The target is an NDP-sugar synthase from Nitrosopumilus, and the sequence used here may be just one domain of it. The binder was an antibody Fv, and its site was a surface of neighboring loops where glycines and aliphatic side chains lie among charged and polar ones.

Target sequence: MTEIDSTAKIGNNVTMDDSVVVEKEAVIGDNCTFGKKVMIEKKTVIGSGVKLGDGCVIEKKVRIGNDTVLGTKVVVTKKAVIGREVTIGDNAMLEKNSIVLDNATVPEGALIKEDTTFPKDKKN

Starting Fv: VH: QVQLQQSGPRLVRPSQTLSLTCAISGDSISSRYSAWSWIRQSPSRGLEWLGRTSLTSSQRNDYAVSVKSRITVNPDTSRNQFTLQLNSVTPEDTALYYCAREENPYGVFFPVGFDYWGQGTLVTVSS VL: QSALTQPASVSGSPGQSITISCTGTSSTSPWFEFVNWYQQHPDKAPKVLLYEVDKRPSGVSSRFSGSKSGNTASLTISGLQAEDQADYHCSSYGSNDIVVFGGGTKLTVL

Computed backbone of the complex, before any changes:
């Protein structure tokens, strides 16, 4: 069975592979689907309708908005913030404190550097 | 300083549409750091969130289940304001109506609360 | 239905500390990291006191503090003052981005 910490809060209709780990105080919304070997570290907040592909690692205090889809082997490091309806390709890495704006598409294999925003701010 | 100024009629007949406007100064309705809500208050129901509009990337509206079939919240970017329209009102819709800014410090939607509120409009639904 | 439960009223004397609770049910929301508190004086709009359980906006007195244990968030007011007499509301969020308010608590300073 999955290793789900007793302090984690899991919404309705969440599907997880047996290999998924959910650490302390993580919060997961409704209608999520997590693939094999997904790791959700402590205090991460995941919205509703989120899909995480096999091998995703979501480090502590990450926030992921509703209806966002991550491919396989995506690494999201501490305190990164991912918006709603984002698509993140396989093998992408989001470094500490990075921000991915709502509706963005992050290419396969992309690196979003520490403390930066993707897409980069357009000077309006 | 951010200010929210409400306007609209104070008396509405049953079955009609309640319409209120909230004008924004000191911020932009299009800011990705803000979402814009309507909240009402009555002695029997307390504070009740009705819905919001957000323009962080494209327009997104969220509505409370209790009013979802009757409510529309519309932004007006040219006038820097947003409106509430609540259709088919009954006396149970009598309340003090507020508009409020919902702070969004990450540039994406995550809940942090309502930091600026309008002055309130008491709307009575009565024949 | 989702609800946040607050006591209808609390009272205290000047100088005392008081605590107001806000309890969610299993159907309320898993989003308790986002419990907010508002103060409302008569005939005025609510004013945010705390967000994300225990974070205090600039300009809010350090006499106001927050905590959470399980499904219960708490607002503590230390060194109670006459001007603290007001209604206090908690709020949180549902999994579909909806907002839920508690029923409110009237604080009387004796």
């Amino acid at each position: 069975m999955t290793e789900i910490d007793s302090t984690a809060k899991i919404g309705n209709n969440v599907t997880m592979d047996d290999s998924v780990v959910v650490e302390k105080e993580a919060v997961i919304g409704d209608n999520c689907t997590f693939g094999k070997k997904v790791m959700i570290e402590k205090k991460t907040v995941i919205g509703s309708g989120v899909k995480l592909g096999d091998g995703c690692v979501i480090e502590k205090k990450v926030r992921i908005g509703n209806d966002t889809v991550l491919g396989t082997k995506v690494v999201v490091t501490k305190k990164a913030v991912i918006g709603r309806e984002v698509t993140i390709g396989d093998n992408a890495m989001l470094e500490k404190n990075s921000i991915v704006l709502d509706n963005a598409t992050v290419p396969e294999g992309a690196l979003i550097k520490e403390d930066t925003t993707f897409p980069k701010d357009k000077k309006n | 300083q951010v200010q929210l100024q409400q306007s609209g009629p104070r008396l509405v007949r049953p079955s009609q549409t309640l319409s209120l406007t909230c004008a924004i100064s000191g911020d932009s309705i299009s800011s990705r750091y803000s979402a814009w809500s309507w909240i009402r208050q009555s002695p029997s129901r307390g504070l009740e969130w009705l819905g919001r509009t957000s323009l962080t990337s494209s327009q997104r509206n969220d509505y409370a289940v209790s009013v979802k079939s009757r409510i529309t919240v519309n932004p007006d970017t040219s006038r820097n304001q947003f409106t509430l329209q609540l259709n088919s009102v009954t006396p149970e819709d009598t309340a003090l109506y507020y508009c409020a800014r919902e702070e969004n410090p990450y540039g994406v939607f995550f809940p942090v609360g309502f930091d600026y509120w309008g002055q309130g409009t008491l709307v009575t639904v009565s024949s | 239905q989702s609800a946040l439960t607050q006591p209808a009223s609390v009272s205290g004397s000047p100088g005392q500390s008081i605590t107001i609770s806000c309890t969610g049910t299993s159907s309320t929301s898993p989003w308790f990291e986002f419990v907010n508190w508002y103060q409302q004086h008569p005939d005025k709009a609510p004013k945010v006191l705390l967000y994300e359980v225990d974070k205090r906006p600039s300009g809010v007195s350090s006499r106001f503090s927050g905590s959470k244990s399980g499904n219960t968030a708490s607002l503590t007011i230390s060194g109670l003052q006459a001007e603290d007499q007001a209604d206090y509301h908690c709020s949180s969020y549902g999994s579909n981005d909806i907002v839920v308010f508690g029923g409110g608590t009237k604080l009387t300073v004796l």

Numbering is sequential along each chain and follows no antibody scheme. Antibody residues are labeled heavy or light, and all others belong to the target. The structures and the changes in binding were all predicted, and none was measured.

At the start, heavy CDR-H3 lay across target R63, V81, G83, R84 and L101, CDR-H2 reached target E85 and N103, and light CDR-L1 covered target V27, G29 and V45. Each round mutated the best design so far, called the reference, and was compared with it. Mutations were kept only where I say so.

Round 1 was heavy S57K/F110L. The CDR-H2 serine had hydrogen-bonded to target N103, and the CDR-H3 phenylalanine had rested against target R63, I64, G65 and V81. The variant was predicted to bind more weakly than the starting design. It could not be placed reliably on the target, so the cost may have come from losing the ring, from the long lysine, or both.

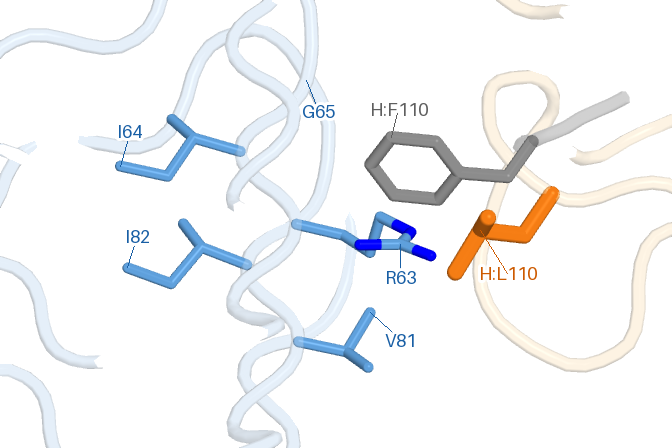
Heavy F110L beside target R63, I64, G65 and V81, with the old side chain gray, the new one orange and target residues blue. Each close-up shows one of several predicted models, with close polar atoms joined by dashes; some don't hold up in repeat predictions, and the text doesn't count them.

Round 2 combined heavy F110K with light F32M. The first removed the ring lying on target R63 and V81, while the second changed a CDR-L1 residue with no consistent target contact. By the score, this pair was far inferior. No dependable binding geometry emerged. A lysine near target R63 could be repelled, although the methionine might also have disturbed its own loop.

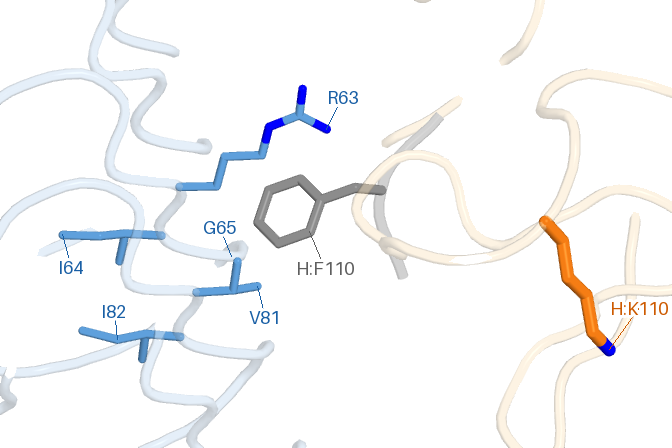
Heavy F110K laid onto the earlier design's pose, near target R63, I64 and V81.

Round 3 paired heavy S58T with light W31F. The serine had only grazed target N103, whereas the tryptophan had covered target V27, G29, V45 and G47. This variant was predicted to bind more tightly and became the reference, carrying both mutations forward. The threonine still just brushed target N103, the phenylalanine sat on target G29, V45 and G47, and the salt bridge from heavy R32 to target D121 was lost. These contacts did not explain the gain. A smaller ring may fit well against the backbone that glycines leave exposed, but neither mutation was tested alone.

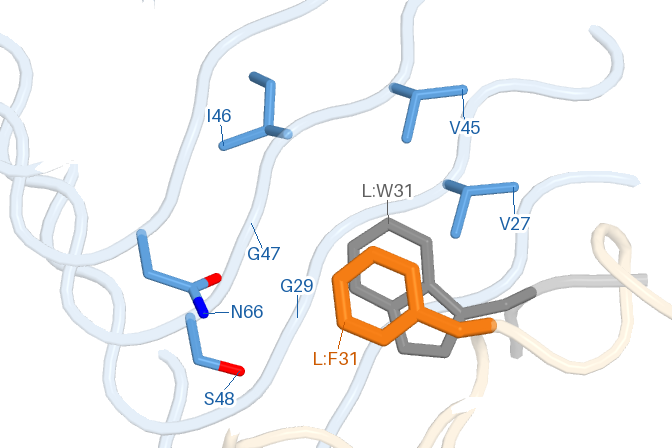
Light W31F among target V27, G29, V45 and G47.

Round 4 tried heavy L55Q/R60D in CDR-H2. The leucine had no regular partner on the target. The arginine had formed a salt bridge with target E85 and lain against target R84 despite their like charges. Predicted binding was much weaker, and the complex was too uncertain to read. Charge reversal plausibly turned attraction to target E85 into repulsion, with an unknown contribution from the glutamine.

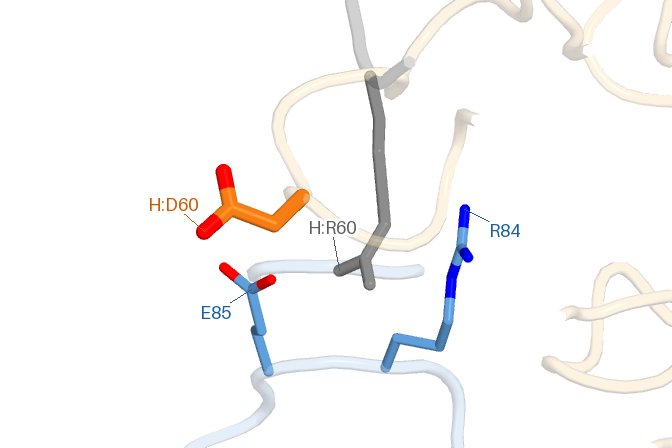
Heavy R60D overlaid on the earlier pose, with target R84 and E85.

Round 5 introduced heavy S57R/F110Q, replacing the serine bonded to target N103 and the ring on target R63 and its neighbors. The result scored far below the reference. There was no trustworthy pose to inspect, but a flexible amide would probably replace a flat, nonpolar ring poorly, and the arginine may have crowded CDR-H2.

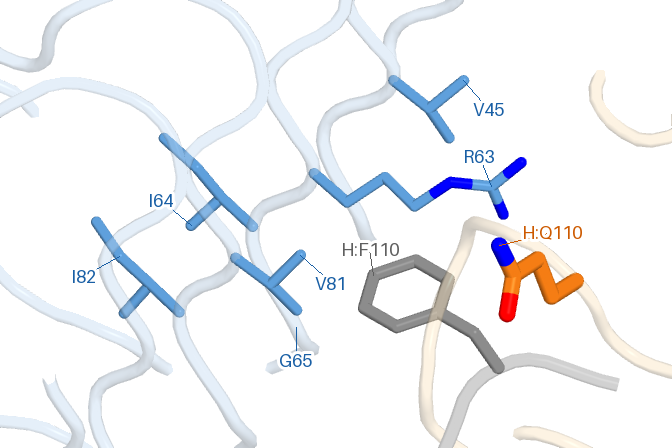
Heavy F110Q superimposed on the earlier pose, near target V45, R63, I64 and V81.

Round 6 made the single mutation heavy T56Q, at a CDR-H2 threonine that had hydrogen-bonded to target D102. It was inferior by the score. The glutamine made only glancing contact with target D102, and heavy F110 lost its contact with target G65. Glutamine can donate hydrogen bonds too, so the short reach of the threonine hydroxyl was probably what suited this spot.

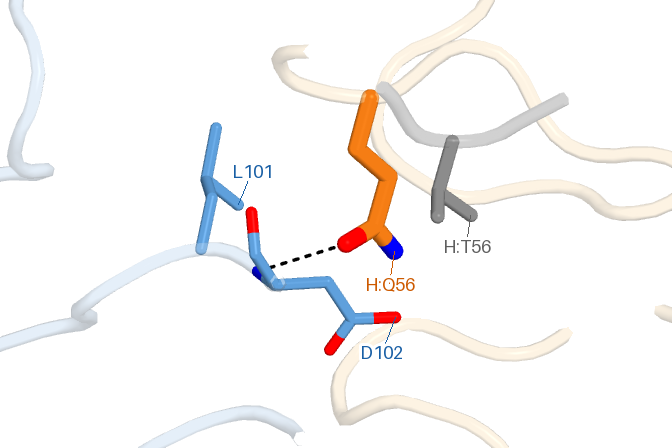
Heavy T56Q next to target L101 and D102.

Round 7 was light F31Y/D97S. The phenylalanine had lain over target G29, V45 and G47, and the CDR-L3 aspartate had made a hydrogen bond to target N66 and a salt bridge to target R84. The variant was predicted to bind much more weakly, with no well-defined placement. Losing the charge pair could account for that, as could pushing a hydroxyl onto a largely nonpolar patch.

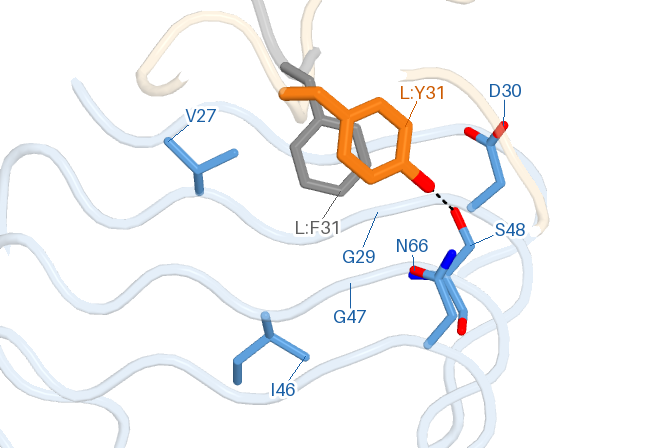
Light F31Y with target V27, G29, D30 and G47.

Round 8 changed adjacent CDR-H3 residues with heavy G107W/V108H. The glycine had skimmed target L101, and the valine had nestled against target G83 and L101. The score put this variant far behind the reference. Its new contacts could not be established, but two larger side chains may have overfilled the space, and replacing glycine also restricts how a loop can bend.

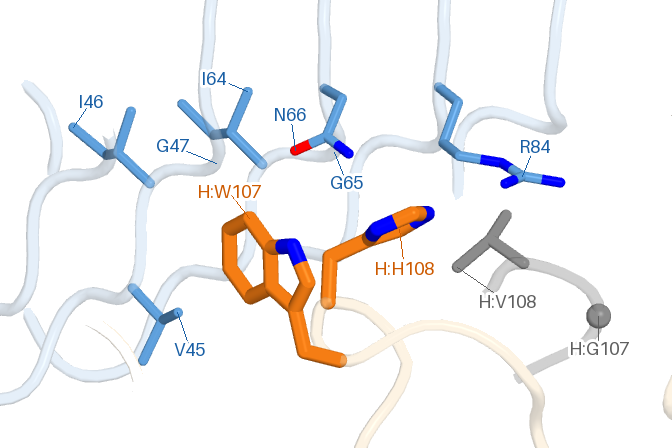
Heavy G107W/V108H laid onto the earlier pose, with target V45, I64, N66 and R84.

Round 9 put charges into CDR-L1 with light P30E/F34K. The proline had touched target G11 and G29, and the phenylalanine target V45. Binding was computed to be much weaker, and no convincing complex was obtained. Glycine and valine offer no countercharge, so the new side chains would probably have shed water for little return.

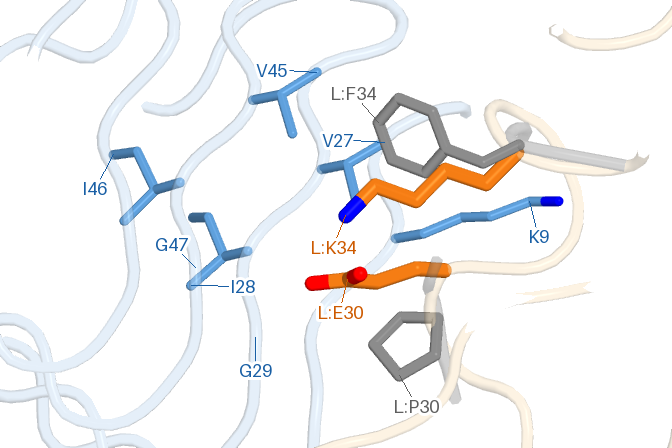
Light P30E/F34K overlaid on the earlier pose, near target K9, V27, G29 and V45.

Round 10 tested heavy F109N, at a CDR-H3 ring that had leaned on target R84. This mutation alone made the design far inferior by the score. The resulting pose was uncertain. An aromatic face can pack along an arginine and attract its positive charge, which a small amide would be expected to do poorly.

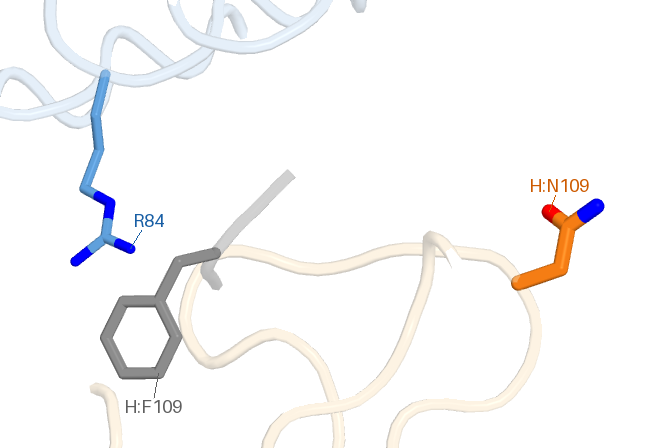
Heavy F109N superimposed on the earlier pose, beside target R84.

Round 11 was heavy S57G, removing the side chain of the serine that had hydrogen-bonded to target N103. The variant was predicted to bind much more tightly and became the reference. The glycine itself only brushed target D102 and N103. Around it, however, heavy T58 gained a backbone hydrogen bond to target N103, heavy R60 gained a salt bridge to target D67, and heavy R32 recovered its bridge to target D121. Glycine's small size and backbone freedom probably let the loop settle where other residues could pair better.

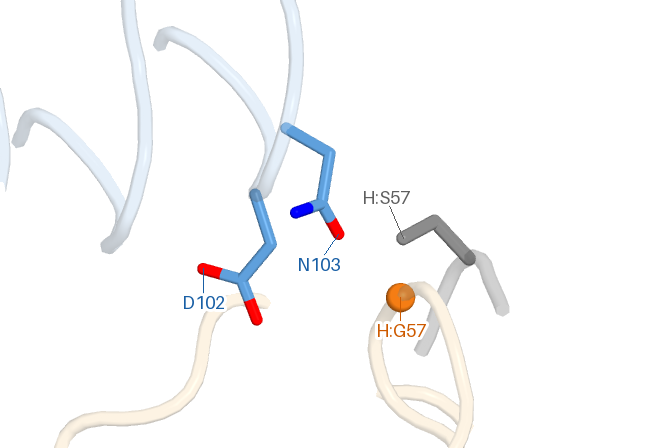
Heavy S57G beside target D102 and N103.

Round 12 made heavy T56K, again replacing the threonine bonded to target D102. Much weaker binding was predicted, and the model gave no reliable arrangement. Lysine near aspartate looks attractive on paper, but together with the glutamine result, this suggested that a long side chain fitted badly here even with a complementary charge.

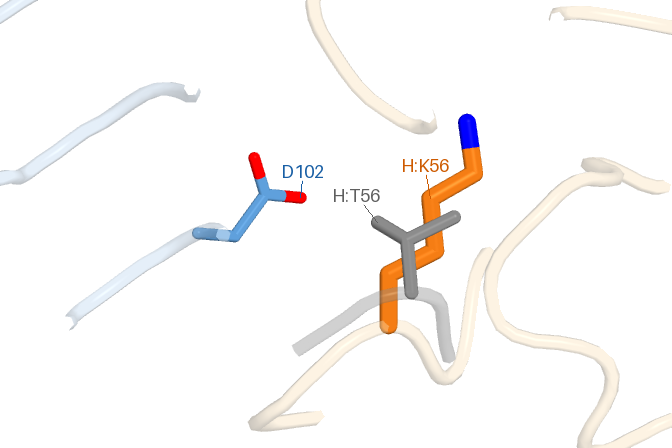
Heavy T56K laid onto the earlier pose, next to target D102.

Round 13 joined heavy G57H to light S95D. The glycine had been in light contact with target D102 and N103, and the CDR-L3 serine had hydrogen-bonded to target D30. The pair scored as far inferior, without an interpretable pose. Histidine may have undone the fit that glycine allowed, and the new aspartate may have been repelled by target D30.

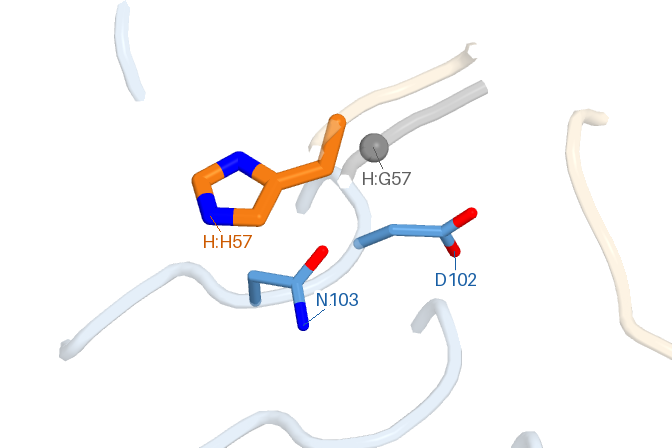
Heavy G57H overlaid on the earlier pose, with target D102 and N103.

Round 14 tried heavy F109D. In the reference, this phenylalanine lay against target R84 and made a backbone hydrogen bond to target D102. The variant was predicted to bind far more weakly, and its position on the target was unresolved. As with asparagine, the likely cause was loss of the broad ring, for which a possible salt bridge did not compensate.

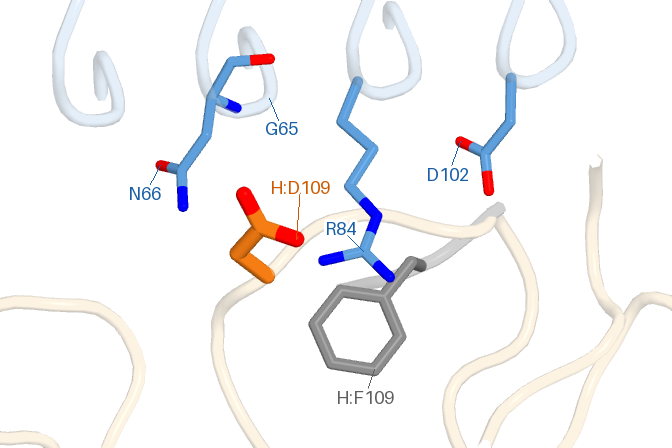
Heavy F109D superimposed on the earlier pose, near target N66, R84 and D102.

Round 15 was heavy V108G/F110L. The valine had contacted target G83 and L101, and the phenylalanine target R63 and I64. By the score, it was much inferior. The glycine held no stable contact, and the leucine kept only target R63. Heavy Y106 lost its packing and hydrogen bond with target R63, heavy F109 lost its bond to target D102, and heavy R52 came near the like-charged target R84. Trimming both side chains apparently loosened CDR-H3 more widely.

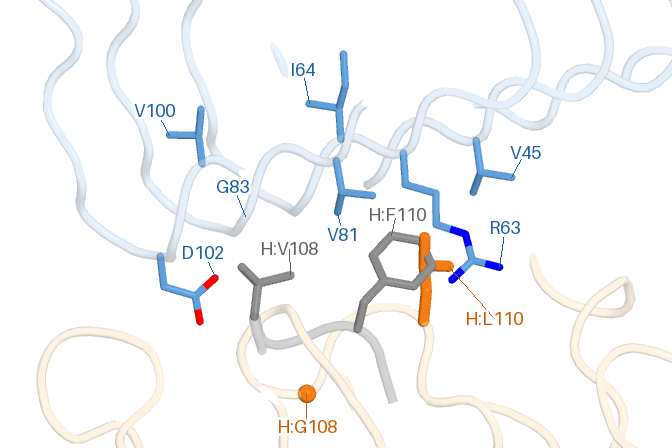
Heavy V108G/F110L among target R63, I64, V81 and G83.

Round 16 tested heavy V108L, adding one carbon to the side chain on target G83 and L101. Predicted binding weakened greatly. The leucine lay on target V81 instead. Hydrogen bonds from heavy S54 to target R84 and heavy Y106 to target R63 disappeared, as did the bridge from heavy R60 to target D67. Light D97 gained packing on target R84, but heavy R52 also brought its positive charge close to that arginine. The spot seemed to need valine's compact shape as well as its hydrophobicity.

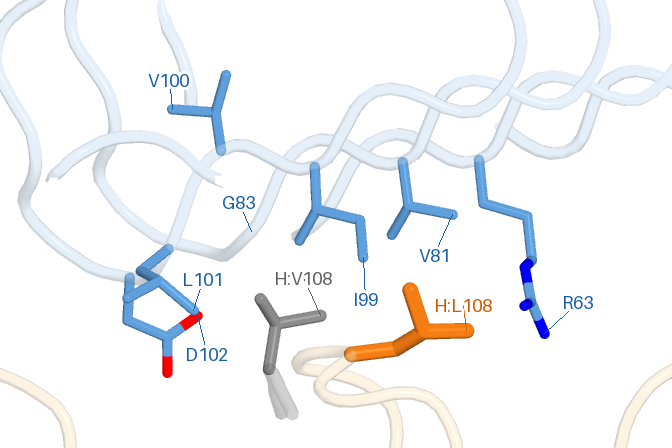
Heavy V108L with target V81, G83, I99 and L101.

Round 17 made heavy V108Y, exchanging the same valine on target G83 and L101 for an aromatic residue. It too was far inferior by the score. The tyrosine reached target V81, I99 and L101, but the antibody shifted, separating heavy Y106 from target R63 and breaking the bridge between heavy R60 and target D67. The ring's own packing probably came at the expense of the surrounding fit.

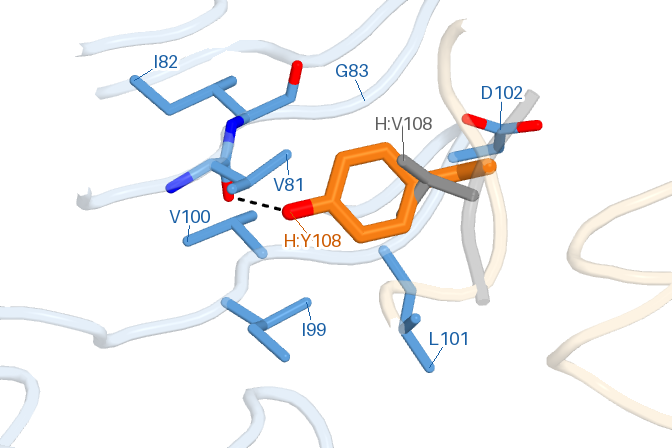
Heavy V108Y beside target V81, G83, I99 and L101.

The best design overall was the round 11 variant, carrying heavy S57G/S58T and light W31F. It was predicted to bind much more tightly than the start, with moderate confidence in the modelled interface.

Its sequence: VH: QVQLQQSGPRLVRPSQTLSLTCAISGDSISSRYSAWSWIRQSPSRGLEWLGRTSLTGTQRNDYAVSVKSRITVNPDTSRNQFTLQLNSVTPEDTALYYCAREENPYGVFFPVGFDYWGQGTLVTVSS VL: QSALTQPASVSGSPGQSITISCTGTSSTSPFFEFVNWYQQHPDKAPKVLLYEVDKRPSGVSSRFSGSKSGNTASLTISGLQAEDQADYHCSSYGSNDIVVFGGGTKLTVL

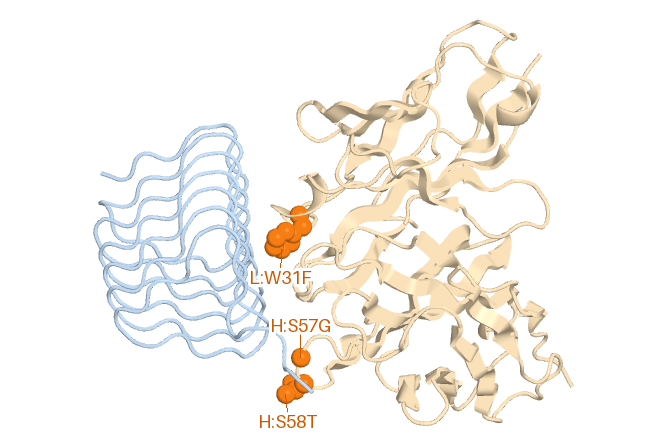
The whole final complex, with the target pale blue, the antibody pale orange and the side chains that differ from the start as orange spheres.

For this target, the predictions favored a closely fitted, nonpolar CDR-H3: valine at heavy 108 against target G83 and L101, and an aromatic ring at heavy 109 against target R84. Heavy Y106 and F110 covered target R63, although the former was never mutated and the latter never alone. In CDR-H2 they favored a short hydroxyl side chain at heavy 56 for target D102 and glycine at heavy 57.

Support was less direct for arginine at heavy 60 facing target D67 and E85, nonpolar rings at light 30, 31 and 34 over the target's glycines and valines, serine at light 95 for target D30, and aspartate at light 97 for target N66 and R84, since these were changed only in pairs. The predictions argued against resizing heavy V108, lengthening the side chains at heavy 56 and 57, and trading interface rings for polar or charged groups, even where an opposite charge lay nearby on the target.